# Mutations in an antibody Fv against a Ferrovibrio DUF465 domain-containing protein

Target sequence: MTQTHVSLVNLQSQIHAAQQQEHDLREEREVCDMEFRAMNAHLGRISIRPRDMDDYDAVLRKRERISDEWRLASRKLITLQRRLEAAGLQ

Starting Fv, numbered sequentially along each chain: VH: QVQLQQSGPRLVRPSQTLSLTCAISGDSIKNNSAEWSWIRQSPSRGLEWLGRTFQRGEWQNDYAVSVKSRITVNPDTSRNQFTLQLNSVTPEDTALYYCAREDFDDDNGGFQYWGQGTLVTVSS VL: QSALTQPASVSGSPGQSITISCTGTSSDVRRYDLVSWYQQHPDKAPKVLLYDVSKRSSGVSSRFSGSKSGNTASLTISGLQAEDQADYHCSSGGSGRYVVFGGGTKLTVL

Predicted structure:
């Protein structure tokens, strides 16, 4: 097996792992979006107390963290796909 | 060379819709390593990102909270361009409007390409 | 939507080093791993200098460098030159859904 062939196999393996991570985070982001909308609707129906704002902050922080992680995973996947495409042209 | 060429009216009346177009040359709007944004600049607010359109399988949009109820950013794949529509404008929407391409990978990043800017005045 | 705070102005003499700060409000400091820096001369569009805190865009002088500590990113310009006189903006896309720009910093070269 040539060094170029081993490098392509390694890159394809990295892409498979990155695809799974991007997919999992994309689905988790959708769940976080639904939770955020549900929290906003709930708060619009009640007399808001300090504990309710703690719950809102927790939902907001999770949503922001998952969105950041998804964006980084998406960047990594796109980067690896571009590198595979370039290596295949050789 | 990637170039972004803006067009659209420079004067818009309050309550009307601001519409701008960004034509892309040297790249495809379907380039999945790129995201296509509108950004505006004013003395009172500095640079303000408004929203973007990008393709991840389906076309998707993200909009700044401050304008989310009034903004639409649409791709036009047949003309290789994207548009901004901002409804119900007020004088506070007076700004220099830019379109920009954000590079979306580890080997490049940030808003690498900007249009020439369009100064839009919202006034009676 | 998070704010990014920059000083309104900084100044320096030719040959000196200056630093421009960009401070966010989020306690999740990983949000500031995606800070970019832009230079803007009068009547011109912004030009990206750095992305991902410290990575220089193609063709950008090594006199421009970036760092981050906690919720504060910094742009350092060494060997200050007259042509460096411009507005400087930071941005963060750490939320994944939104991009936020700082208020901008006017650099004067004396």
């Amino acid at each position: 097996m040539t060094q170029t062939h081993v490098s392509l196999v390694n890159l394809q393996s990295q892409i498979h792992a990155a695809q799974q991570q991007e997919h999992d985070l994309r689905e988790e982001r959708e769940v976080c979006d639904m939770e955020f909308r549900a929290m906003n609707a709930h708060l619009g129906r009640i007399s808001i107390r300090p504990r309710d704002m703690d719950d809102y902050d927790a939902v907001l922080r999770k949503r922001e963290r998952i969105s950041d992680e998804w964006r980084l995973a998406s960047r990594k996947l796109i980067t690896l796909q571009r590198r595979l495409e370039a290596a295949g042209l050789q | 060379q990637v170039q972004l060429q803006q067009s659209g009216p420079r004067l818009v009346r309050p309550s009307q819709t601001l519409s701008l177009t960004c034509a892309i040359s040297g790249d495809s709007i379907k380039n999945n390593s790129a995201e296509w944004s509108w950004i505006r600049q004013s003395p009172s607010r500095g640079l303000e990102w408004l929203g973007r359109t990008f393709q991840r399988g389906e076309w998707q949009n993200d909009y700044a909270v401050s304008v989310k109820s009034r903004i639409t950013v649409n791709p036009d794949t047949s003309r290789n361009q994207f548009t901004l529509q901002l409804n119900s404008v007020t004088p506070e929407d007076t700004a220099l409007y830019y379109c920009a391409r954000e590079d979306f990978d580890d080997d490049n990043g940030g808003f690498q390409y900007w249009g020439q800017g369009t100064l839009v005045t919202v006034s009676s | 939507q998070s704010a990014l705070t920059q000083p309104a102005s900084v100044s320096g003499s030719p040959g000196q080093s200056i630093t421009i700060s960009c401070t966010g409000t989020s306690s999740d400091v990983r949000r500031y791993d995606l800070v970019s820096w832009y230079q803007q001369h009068p009547d011109k569009a912004p030009k990206v200098l750095l992305y991902d805190v410290s990575k220089r865009s193609s063709g950008v002088s090594s006199r421009f460098s970036g760092s981050k500590s906690g919720n504060t990113a910094s742009l350092t310009i060494s060997g200050l030159q007259a042509e460096d006189q411009a507005d400087y903006h930071c941005s963060s896309g750490g939320s994944g859904r939104y991009v936020v720009f700082g208020g901008g910093t006017k650099l004067t070269v004396l």

All structures and binding effects were computed, not measured, and may be mistaken.

## Light L34Y

Light L34Y, in CDR-L1, was predicted to bind better and became the working design. Leucine had only grazed target L72 and R75, whereas tyrosine packed against both, probably because its broad ring reached further. Heavy D62 also gained a salt bridge with target R71.

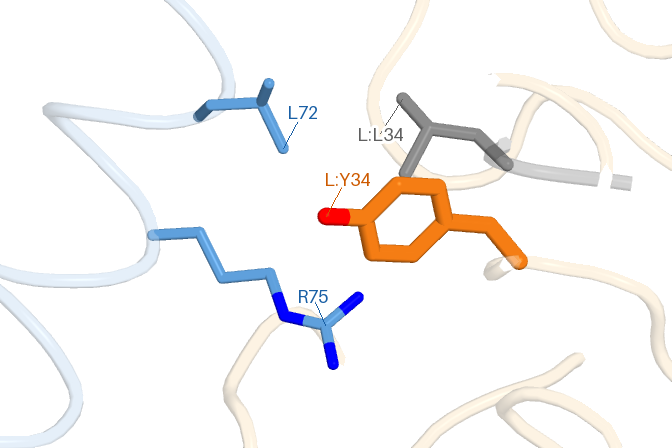
Light L34Y beside target L72 and R75, with the old side chain gray, the new one orange and target residues blue. Throughout, dashed lines are the polar contacts of just the one model drawn; the text counts only contacts that most of the models share.

## Light G96E

Light G96E, in CDR-L3, greatly decreased predicted affinity. Its backbone hydrogen bond to target R71 survived, but CDR-H3 lost packing on target S74 and T79 and a salt bridge to R75. A long acidic side chain near target D68 may have unsettled the interface.

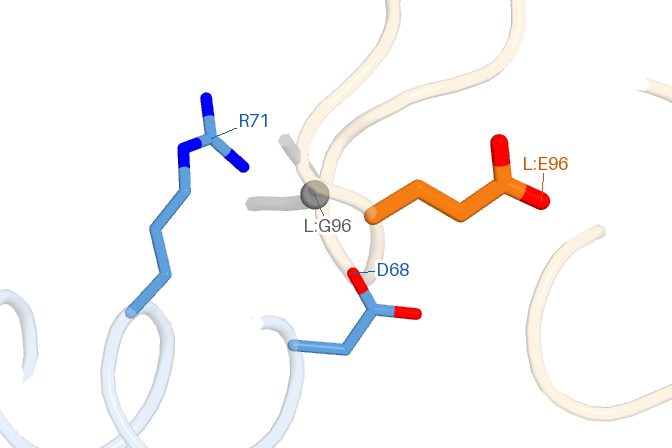
Light G96E with target D68 and R71.

## Heavy D105E + light G96E

Heavy D105E + light G96E was a far poorer predicted binder. Heavy D105, in CDR-H3, had packed against target T79 and formed a salt bridge with R82. The variant could not be placed reliably, and light G96E alone might account for the decline.

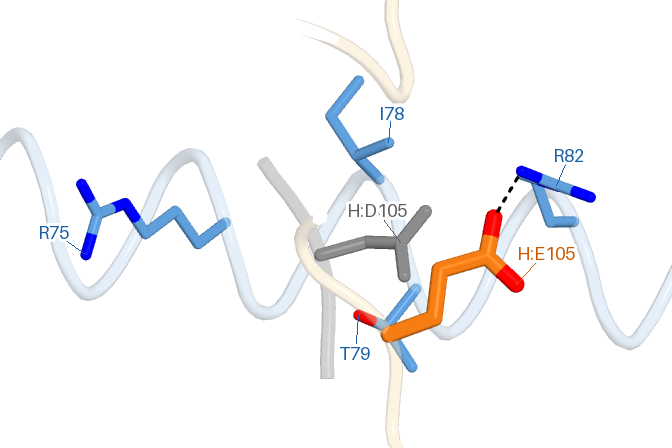
Heavy D105E with target R75, I78, T79 and R82.

## Heavy S33L

Heavy S33L, in CDR-H1, was predicted to diminish binding sharply. Serine had rested against target R82, and leucine left the binding geometry uncertain. This spot may suit a small polar side chain.

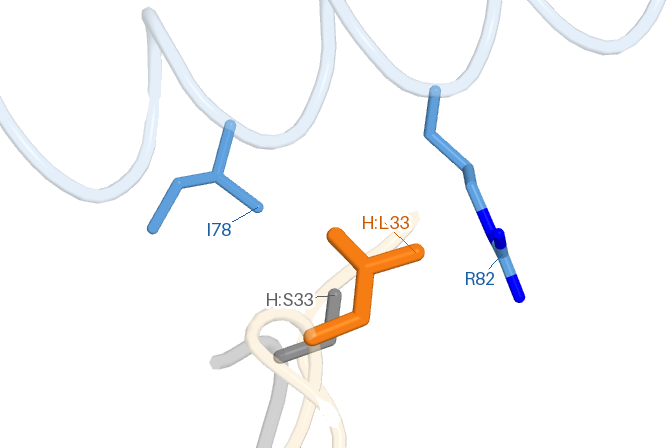
Heavy S33L with target I78 and R82.

## Heavy E35R + light S95L

Heavy E35R + light S95L was much less likely to bind, by the model. Heavy E35 (CDR-H1) had formed a salt bridge with target R71, while light S95 (CDR-L3) contacted R71 and L72. No dependable complex emerged. Repulsion between arginines was a plausible cause, though neither mutation was tested alone.

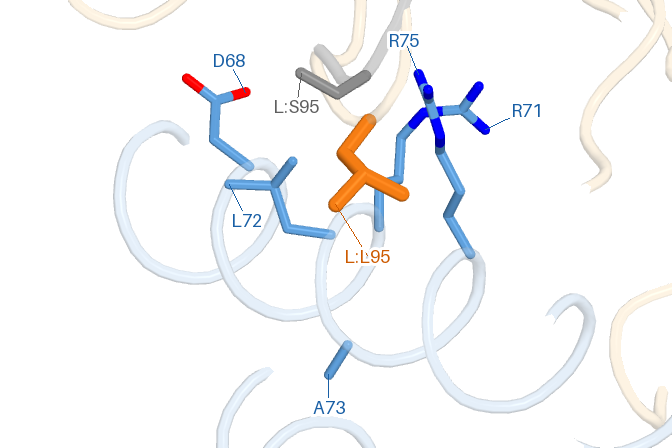
Light S95L overlaid on the earlier pose, near target D68, R71 and L72.

## Heavy R56L + light Y34Q + light R97E

Predicted affinity fell steeply with heavy R56L + light Y34Q + light R97E. Heavy R56 (CDR-H2) had hydrogen-bonded to target S74 and lain against W70 and I78. Light Y34 had covered target L72 and R75, and light R97 (CDR-L3) had paired with target E64. The variant's placement was unresolved, and the effects could not be separated.

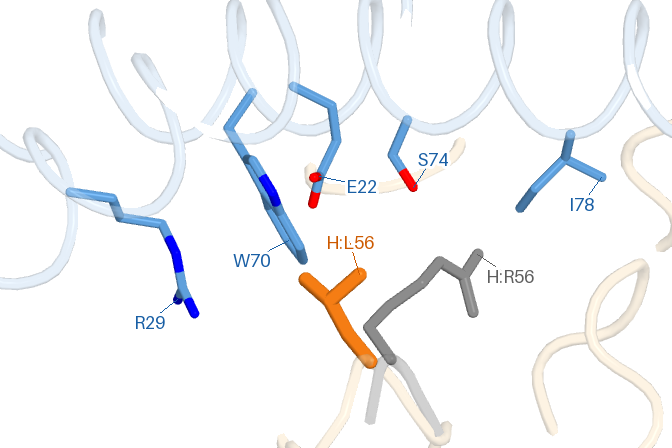
Heavy R56L overlaid on the earlier pose, near target W70, S74 and I78.

## Heavy R52K + heavy D105R

Heavy R52K + heavy D105R was predicted to bind far worse. The first mutation, in CDR-H2, kept a positive charge at a position near target R71; the second reversed the charge that had paired with target R82. Repulsion from this arginine-rich helix seemed likely, but no trustworthy structure supported that inference.

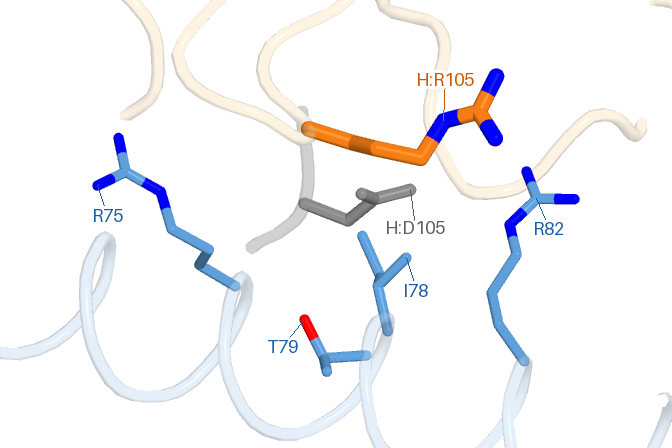
Heavy D105R with target R75, I78, T79 and R82.

## Heavy F54Y + light S95H

Heavy F54Y + light S95H was predicted to boost binding, and both mutations entered the working design. The CDR-H2 ring at heavy 54 moved from target W70 to R71, while light H95 kept the packing on target L72 but lost the backbone hydrogen bond to R71. Heavy N32, R52 and Q60 gained packing on target I78, R71 and W70, respectively, suggesting a closer heavy-chain fit.

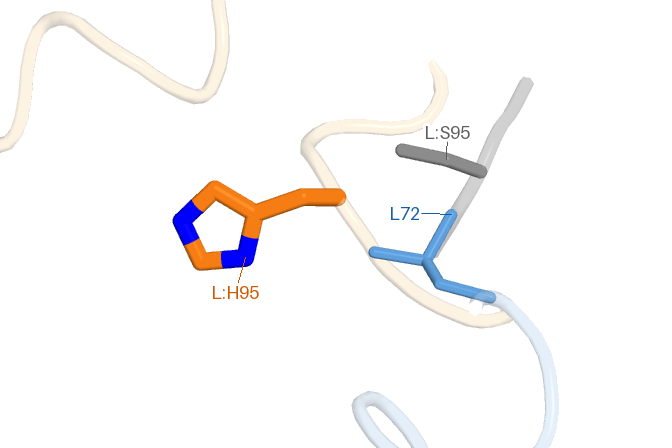
Light S95H with target L72, the old binder overlaid on the new pose.

## Heavy N32D + heavy E35D + heavy F104G

Heavy N32D + heavy E35D + heavy F104G gave a much poorer predicted binder, with no well-defined pose. Heavy N32 (CDR-H1) had contacted target I78 and R82, heavy E35 had bridged R71 and R75, and heavy F104 (CDR-H3) had packed against R75 and I78. Shortening the acid and removing the ring may both have cost contacts.

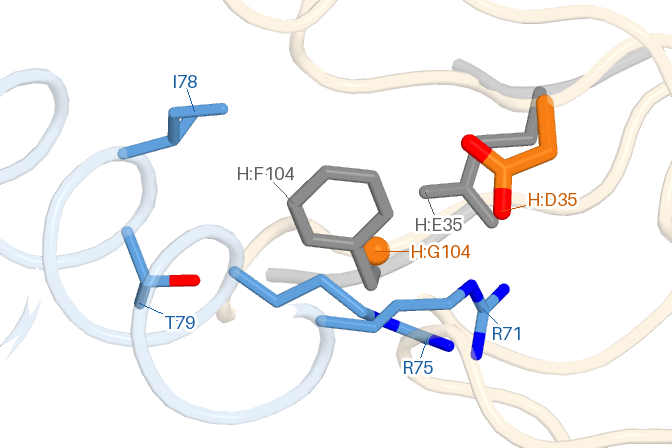
Heavy F104G and E35D overlaid on the earlier pose, near target R71, R75 and I78.

## Heavy D107E + light H95S

Heavy D107E + light H95S left predicted affinity about the same and was not kept. Neither acid at heavy 107, in CDR-H3, engaged the target steadily. Serine gave up histidine's packing on target L72 and only brushed D68, suggesting that this packing was dispensable.

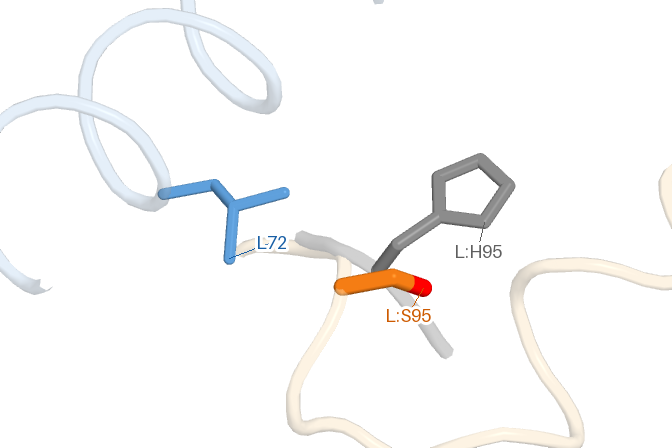
Light H95S with target L72.

## Heavy S33Q + light H95I + light Y98K

Heavy S33Q + light H95I + light Y98K was predicted to bind worse. Glutamine preserved the hydrogen bond to target R82 and added packing on I78. In CDR-L3, however, isoleucine scarcely reached target L72, and lysine lost tyrosine's hydrogen bond to target E64. These losses may have outweighed the gain.

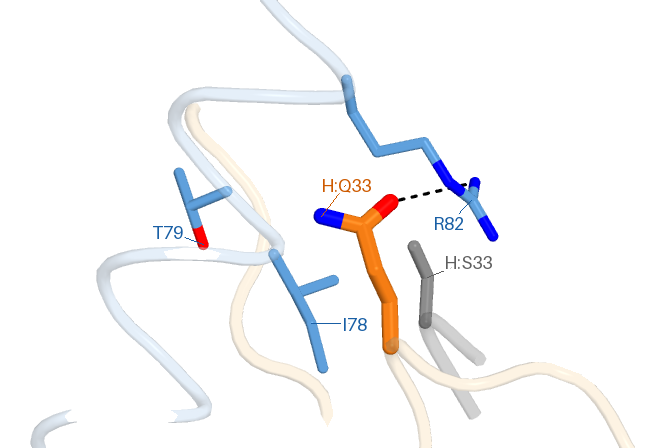
Heavy S33Q with target I78, T79 and R82.

## Heavy Q55Y + light H95S + light G96S

Predicted affinity increased with heavy Q55Y + light H95S + light G96S, which became the working design. Heavy 55, in CDR-H2, made no persistent contact before or after. The serines only skimmed the target, giving up packing on its L72 and a backbone hydrogen bond to its R71. Heavy Y54 gained packing on target W70, but the contacts otherwise explained little.

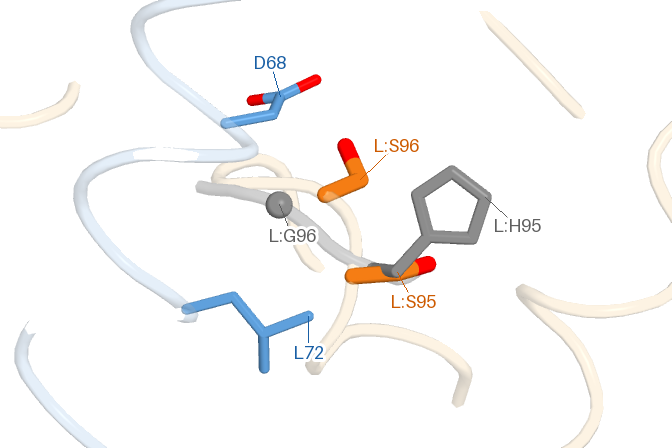
Light G96S and H95S with target D68 and L72.

## Light S95T

Light S95T was predicted to bind about equally well and was not adopted. Both side chains made only glancing contact with target D68 and L72, so the extra methyl group apparently added little.

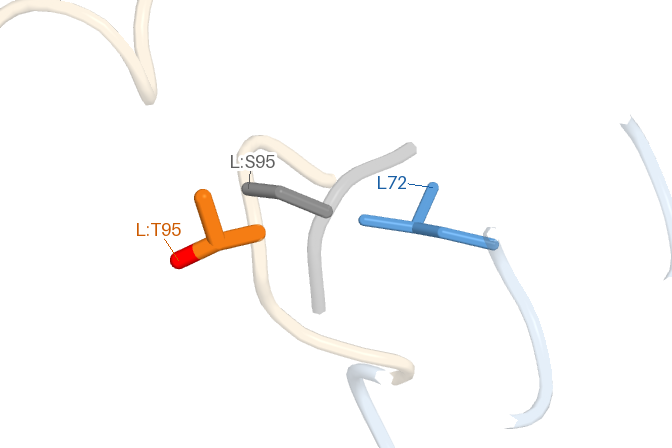
Light S95T with target L72.

## Heavy S33Q + heavy F104Y + light R97Y

Heavy S33Q + heavy F104Y + light R97Y was far less likely to bind, by the model. Light R97 had formed salt bridges with target E64 and D68, whereas tyrosine merely packed against D68. Heavy Q33 lost the hydrogen bond to target R82, and heavy Y104 lost contact with target I78 and T79. A new salt bridge from heavy R52 to target D68 evidently did not compensate.

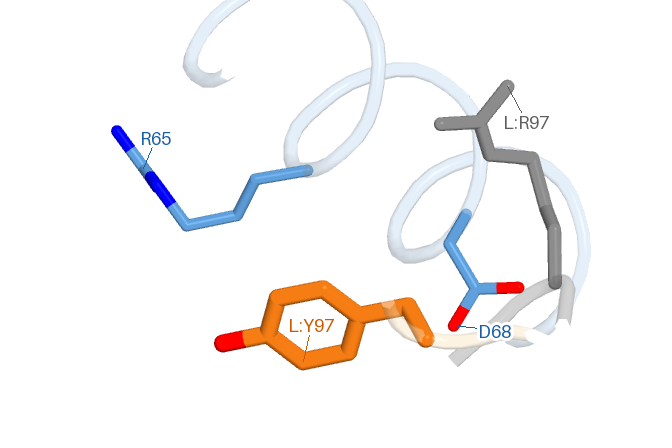
Light R97Y with target R65 and D68, the old binder overlaid on the new pose.

## Heavy E35K + heavy Y54F + light R97K

Heavy E35K + heavy Y54F + light R97K was predicted to diminish binding greatly, and no reliable arrangement was found. Lysine reversed the charge facing target R71 and R75, a plausible cause. The variant also removed a hydroxyl from the ring beside target W70 and the guanidinium group that had engaged target E64 and D68.

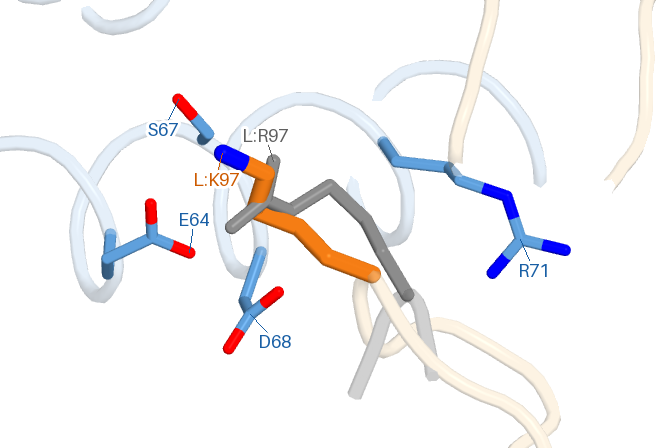
Light R97K overlaid on the earlier pose, near target E64, S67, D68 and R71.

## Heavy E35Y

Heavy E35Y was a far poorer predicted binder. Salt bridges to target R71 and R75 gave way to marginal contact with R71. The pose shifted, bringing heavy D105 to target R82 while heavy N32 lost its hold there. This single mutation suggested that the arginine pair needed an acid at heavy 35.

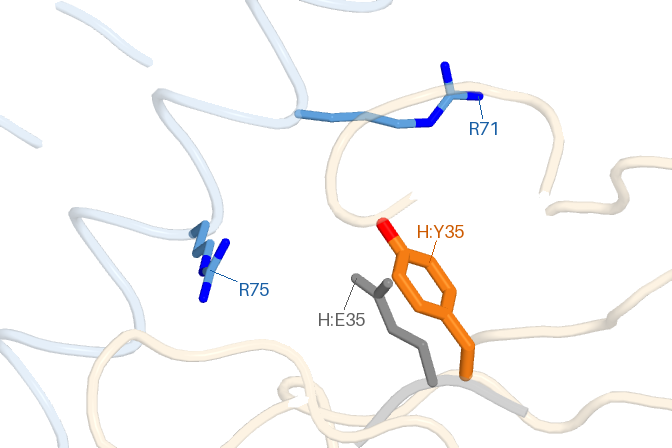
Heavy E35Y with target R71 and R75.

## Heavy R56N + heavy D106L

Predicted affinity dropped sharply with heavy R56N + heavy D106L. Asparagine kept the hydrogen bond to target S74 but lost the longer arginine's packing on target W70 and I78. In CDR-H3, leucine replaced a salt bridge to target R83 with packing alone. Either loss could have mattered.

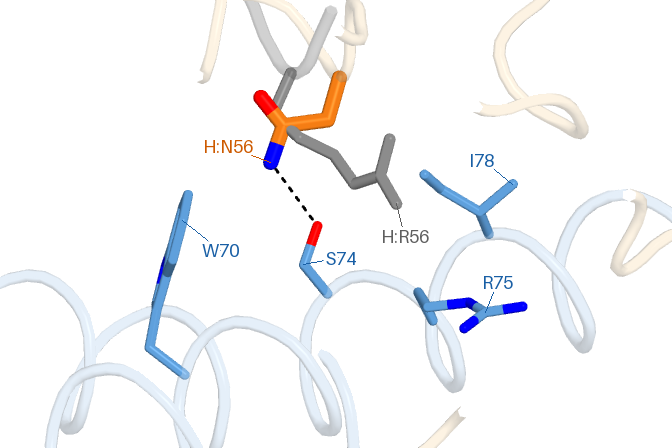
Heavy R56N with target W70, S74, R75 and I78.

## Heavy F54Y + heavy Q55Y + light L34Y + light G96S

The best design carried these mutations and was predicted to bind far better than the starting Fv, with a confidently modelled interface.

Final sequence: VH: QVQLQQSGPRLVRPSQTLSLTCAISGDSIKNNSAEWSWIRQSPSRGLEWLGRTYYRGEWQNDYAVSVKSRITVNPDTSRNQFTLQLNSVTPEDTALYYCAREDFDDDNGGFQYWGQGTLVTVSS VL: QSALTQPASVSGSPGQSITISCTGTSSDVRRYDYVSWYQQHPDKAPKVLLYDVSKRSSGVSSRFSGSKSGNTASLTISGLQAEDQADYHCSSGGSSRYVVFGGGTKLTVL

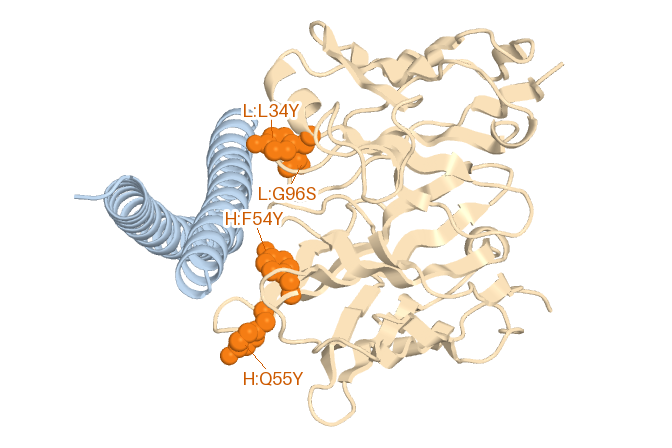
The final complex, with the target pale blue, the binder pale orange and side chains that differ from the start as orange spheres.

The predictions favored acids facing the target's arginines: heavy E35 and E102 at R71 and R75, heavy D62 at R71, and heavy D106 at R83. Around them, they favored aromatic packing by light Y34 on target L72, heavy Y54 on target W70 and R71, and heavy F104 on target R75 and I78. Small polar residues at heavy 31–33 suited target R82. Arginine suited heavy 56, spanning target W70 to I78, and light 97, facing target E64 and D68 beside the hydrogen-bonding light Y98.

The predictions disfavored losing the acid at heavy 35, leucine at heavy 33 and glutamate at light 96. Replacing heavy R56, heavy F104 or light R97 also fared poorly, although only in combination with other mutations.